# Nanobody variants against a ribulose-phosphate 3-epimerase

A glutamate stood out from a helix near the target's C-terminus, offering its carboxylate to the nanobody's CDR2 loop. The target was ribulose-phosphate 3-epimerase from the Parcubacteria group. Nothing was measured at the bench: every structure and every outcome was a computed prediction.

Target sequence: MRLQAYVLTSLTEIIPAILTDSSDKFRELVHKLEFHTGRIHIDIADGDFVPNKTIKGYNDLREIKSSAQFDVHLMVKRPQEVIKEWFNTQAERFIIHAESDVNLNEIIKDIKERNRKVGLSLNPETYVDKIEQYLNEIDFVQFMTVHPGFQGSNFVNEVVDKISAFHKKYPDIMIMCDGGITSETAPKLVKAGASVLVSGSYIVKSQNFKKAIEELNGAILK

Starting nanobody: QVQLQESGGGLVQPGGSLRLSCAASGRTDSIDYMSWFRQAPGKEREFVAVAFWSTGSTFYADSVQGRFTVSRDDAKNTVYLQMNSLKPEDTAVYYCAIRLFRRGSPPLVYWGQGTQVTVSS

Numbering ran sequentially along each chain, without an antibody scheme. At the start, the binder's CDR2 lay against that glutamate, E214, while CDR3 reached the target's N-terminal segment and its loops around T37 and S67. Each variant was built on the best design so far, called the template.

## 1. S to W at position 57

Binder S57, in CDR2, hydrogen-bonded to target K211 and E214. If I had to sum up the predicted effect of tryptophan in a word, it would be worse. The indole rested against target K211, E214 and E215 without those hydrogen bonds. Added bulk probably made a poor substitute for a hydroxyl among charged side chains, and S57 stayed.

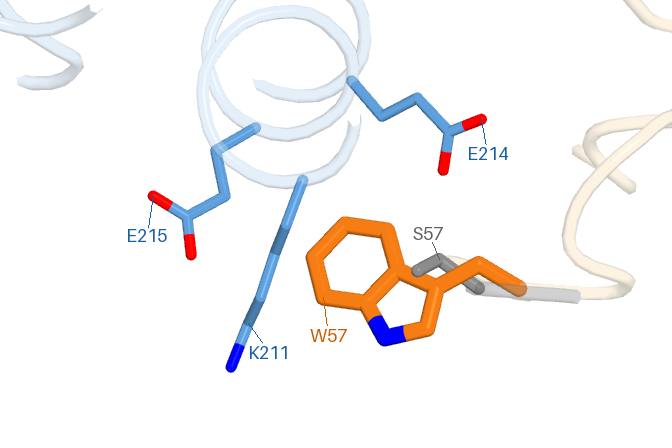
S to W at position 57, with the old side chain gray, the new one orange, and target K211, E214 and E215 blue. Dashes in these pictures mark polar contacts in a single prediction; the text follows the consensus of the predictions, so the two can differ.

## 2. D to K at position 32 and V to F at position 109

Binder D32, in CDR1, had no lasting target contact, while V109, in CDR3, leaned on target L11. The pair greatly weakened predicted binding and was dropped. The nanobody could not be placed reliably, so either the charge reversal or the larger ring might have been responsible.

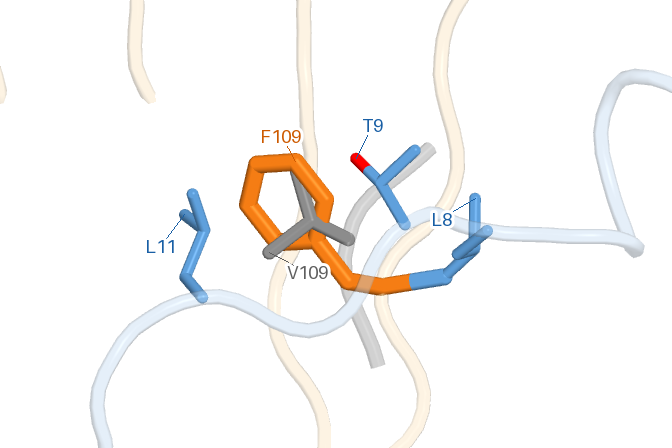
V to F at position 109, with target L8, T9 and L11.

## 3. D to S at position 32

This variant changed only binder D32, which lacked a steady partner on the target. With serine in place, the target was predicted to be engaged far worse than by the template. No dependable binding mode emerged, and the template's contacts did not explain the loss. Since both replacements removed a carboxylate, the negative charge may have mattered. D32 was retained.

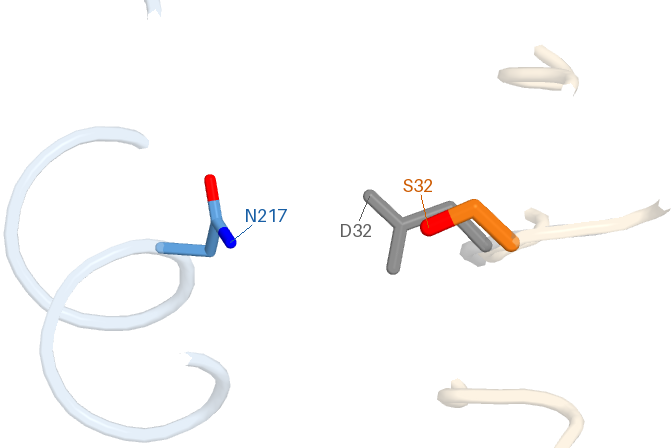
D to S at position 32, with target N217.

## 4. F to R at position 52 and S to N at position 54

In CDR2, binder F52 covered target E214, N217 and G218, and S54 met target K210. Given these changes, the expected binding was sharply diminished. The complex was too uncertain to read. Glycine leaves a shallow patch on a helix that a flat ring may suit better than a flexible cation, but the changes were not separated. Neither was kept.

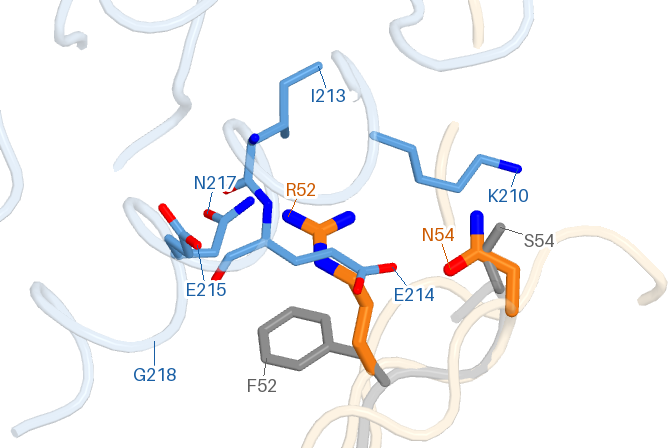
F to R at position 52 and S to N at position 54, laid onto the template's pose, with target K210, E214, N217 and G218.

## 5. F to Q at position 52 and F to M at position 101

Binder F52 sat over target E214, N217 and G218, while F101, in CDR3, lay along target H36, T37 and G38. The variant's predicted affinity, set against the template, came out far behind. Its placement was unresolved. Losing either ring could have removed a rigid packing surface, and both phenylalanines stayed.

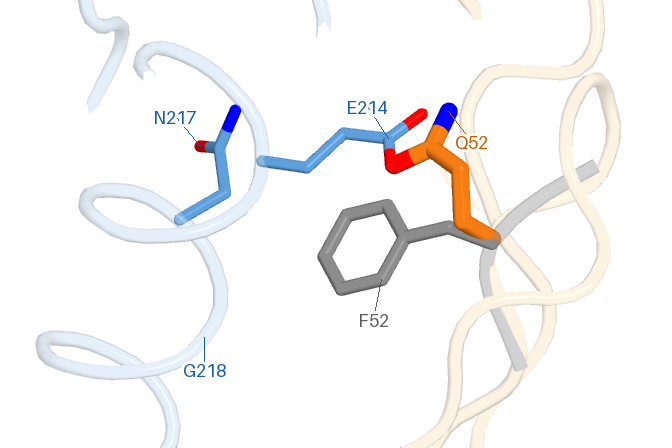
F to Q at position 52, laid onto the template's pose, with target E214, N217 and G218.

## 6. F to H at position 59 and L to F at position 108

Binder F59, in CDR2, touched target G218, and L108, in CDR3, touched target L8. In a word, the prediction for this pair was worse. H59 only grazed target E214, F108 found no steady partner, and binder S57 lost its hydrogen bond to target K211. Poorer fit at either site could have accounted for the decline, and the template stood.

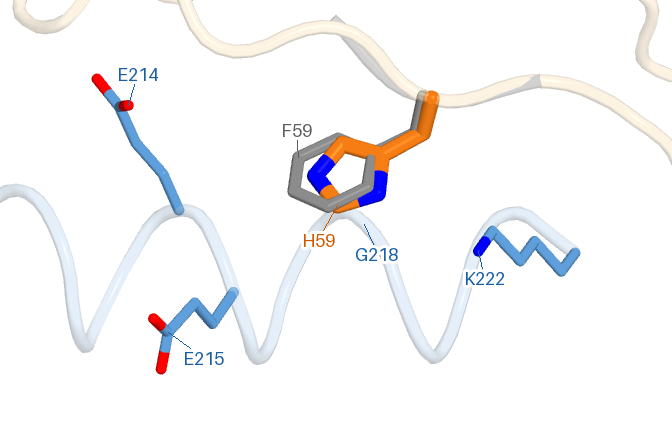
F to H at position 59, with target E214, E215, G218 and K222.

## 7. F to L at position 52 and S to L at position 54

Binder F52 faced target E214, N217 and G218, with S54 against target K210. The leucines severely weakened modelled binding and were discarded. No trustworthy arrangement was found. Every variant lacking F52 had fared badly, suggesting that its ring mattered beyond simple hydrophobicity, although each also carried another change.

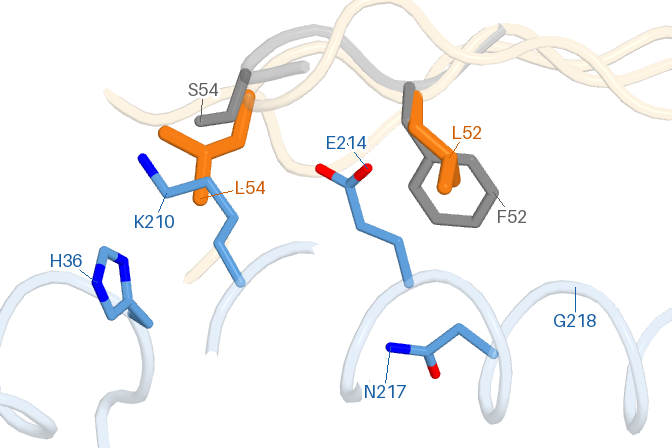
F to L at position 52 and S to L at position 54, laid onto the template's pose, with target K210, E214, N217 and G218.

## 8. L to F at position 108

Binder L108, which rested on target L8, was changed alone. With phenylalanine in place, computed engagement of the target was worse than with the template. The ring merely brushed target L11, perhaps because a rigid aromatic group fitted this stretch poorly. This change could therefore have contributed to the loss in variant 6, and it was not kept.

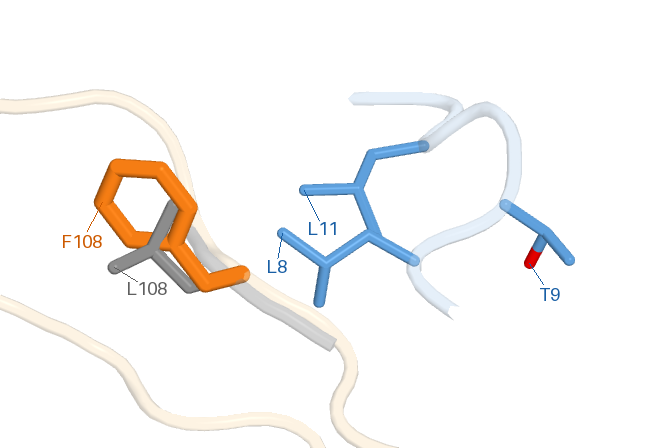
L to F at position 108, with target L8, T9 and L11.

## 9. Y to K at position 33

Binder Y33, in CDR1, lay against target L221. Given lysine there, binding was expected to be greatly diminished. The new contacts could not be assigned with confidence. Target L221 also met binder F47 and V50, so the change plausibly put a charge into a hydrophobic cluster. Y33 remained.

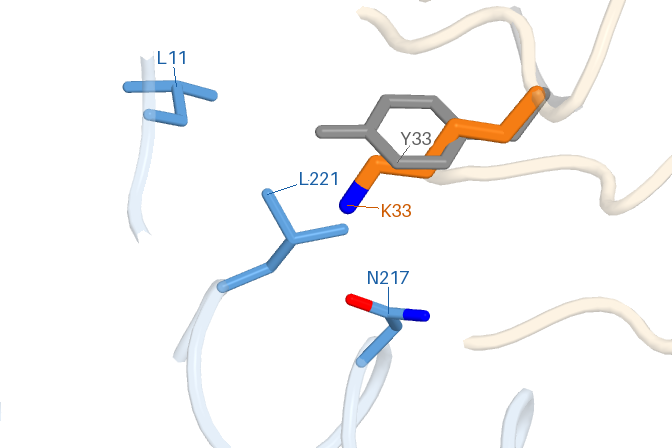
Y to K at position 33, laid onto the template's pose, with target L11, N217 and L221.

## 10. V to L at position 109

Binder V109 made a nonpolar contact with target L11. The leucine variant's predicted affinity came out ahead of the template's. L109 still met L11, and a salt bridge appeared between binder D32 and target K210. The longer side chain may have subtly reseated the nanobody, and the bridge offered a possible reason for the earlier sensitivity of D32. This variant became the template.

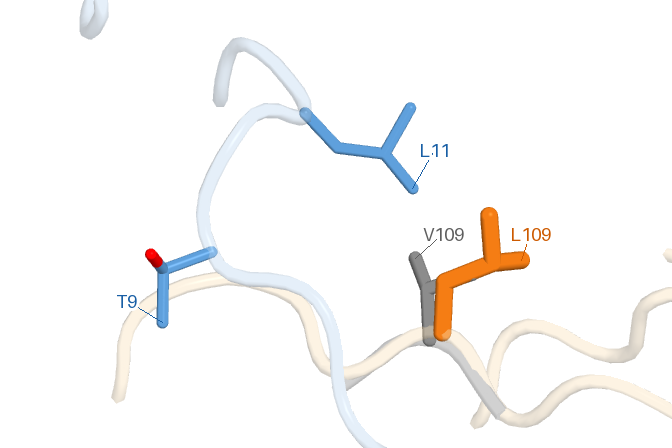
V to L at position 109, with target T9 and L11.

## 11. T to Y at position 55 and R to S at position 102

In the new template, binder T55 touched target K211 and hydrogen-bonded to E214, while binder R102 skimmed target G38. My one-word summary of the prediction was better.

Y55 spread across target N208, K210 and K211, and its backbone bonded to E214. That glutamate also gained hydrogen bonds from the backbones of binder G56 and S57 and from the S57 side chain, although the D32 salt bridge disappeared. S102 still only skimmed G38. The ring may have settled on the lysines' aliphatic stems and helped CDR2 cup the carboxylate, but neither change was tested alone. Both were carried forward.

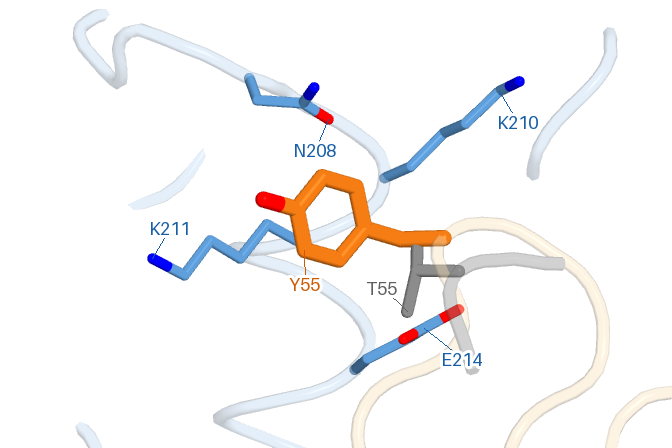
T to Y at position 55, with target N208, K210, K211 and E214.

## 12. L to R at position 108 and Y to H at position 110

Binder L108 by now had only glancing contact with target L8 through L11, and binder Y110 leaned on L8. Together the changes improved predicted binding.

Neither new residue held a steady target contact. Instead, binder Y33 hydrogen-bonded to the backbone of target S10, and the binder's framework residues F37 and R45 met target Y6. Backbone bonds from binder P107 to target L11 and from binder L109 to target T9 were lost, as was the packing of L109 against L11. The more polar pair may have let the target's N-terminal segment settle against the framework. Both changes entered the template.

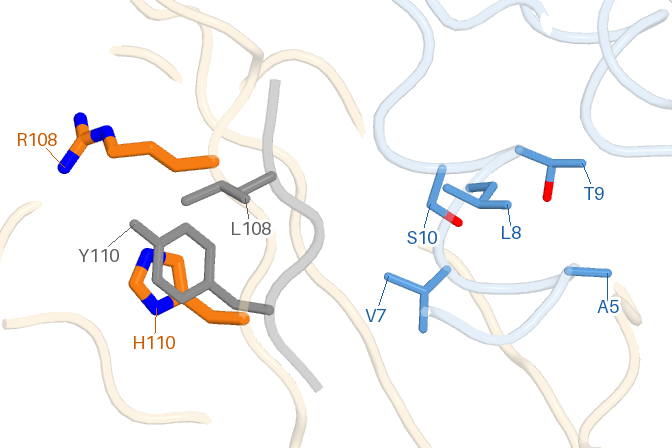
L to R at position 108 and Y to H at position 110, with target A5, V7, L8, T9 and S10.

## 13. F to N at position 101 and P to T at position 107

Binder F101 covered target T37 and G38, and P107, also in CDR3, nestled against target L11 and E13. With both changes in place, the target was engaged far worse in the prediction than by the template. No reliable complex formed. Loss of the aromatic surface or of proline's restraint on the loop might have been the cause, and neither change was adopted.

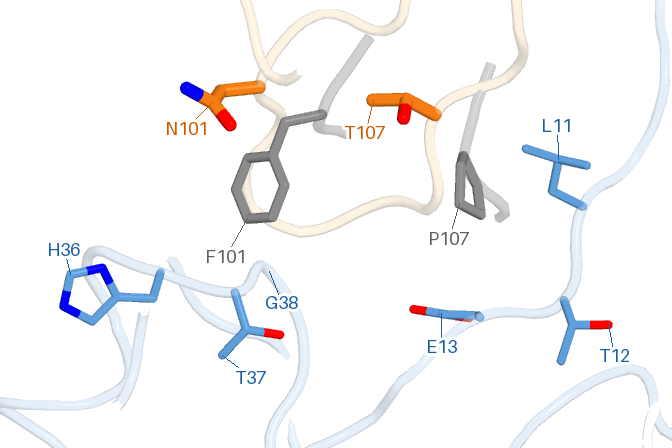
F to N at position 101 and P to T at position 107, with target L11, E13, T37 and G38.

## 14. Y to D at position 55 and P to T at position 107

Binder Y55 lay across target N208, K210 and K211 with its backbone bonded to E214, while binder P107 met target L11 and E13. Given this pair, expected binding was much diminished, and the template was retained. The variant's position on the target was uncertain. Aspartate might have repelled E214 despite the nearby lysines, but the proline change, shared with variant 13, could have explained both losses.

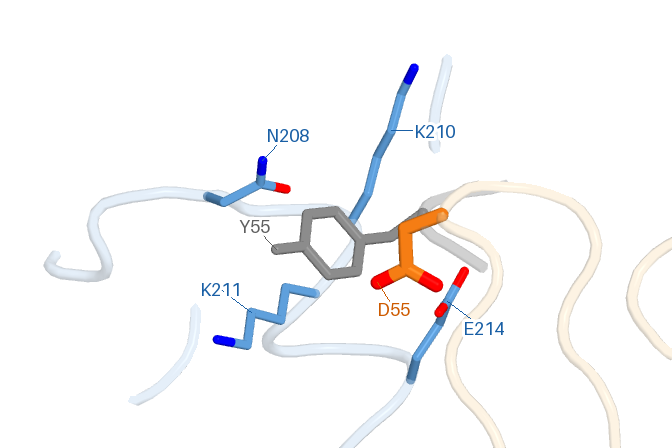
Y to D at position 55, laid onto the template's pose, with target N208, K210, K211 and E214.

## The resulting design

Variant 12 was the overall best, with a confidently modelled interface and predicted binding far better than the start's. It carried T to Y at position 55, R to S at 102, L to R at 108, V to L at 109 and Y to H at 110.

Final nanobody: QVQLQESGGGLVQPGGSLRLSCAASGRTDSIDYMSWFRQAPGKEREFVAVAFWSYGSTFYADSVQGRFTVSRDDAKNTVYLQMNSLKPEDTAVYYCAIRLFSRGSPPRLHWGQGTQVTVSS

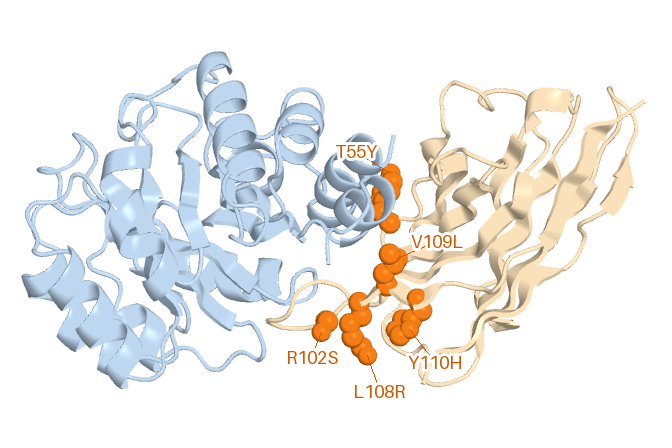
The whole final complex, with the target pale blue, the binder pale orange, and side chains that differ from the start as orange spheres.

## What the predictions favored

Along the target's helix, the predictions favored a CDR2 that surrounded E214 with backbone hydrogen bonds, with a small hydroxyl at binder position 57 and tyrosine at 55, tested only alongside S102. They also favored the binder's aromatic F52 and F59 over target G218, and its Y33, supported by F47 and V50, against target L221.

In the binder's CDR3, the preferred design kept F101 on target T37 and G38, P107 on target L11 and E13, and hydrogen bonds from the untested R99, R103 and G104. Leucine was favored at 109, and the polar pair R108 and H110 needed no steady target contact of its own.

The predictions argued against bulky rings at binder positions 57 and 108, lysine at 33, and removing the aspartate at 32. Replacing F52, F59, F101 or P107 also looked unfavorable, though that evidence came only from paired changes.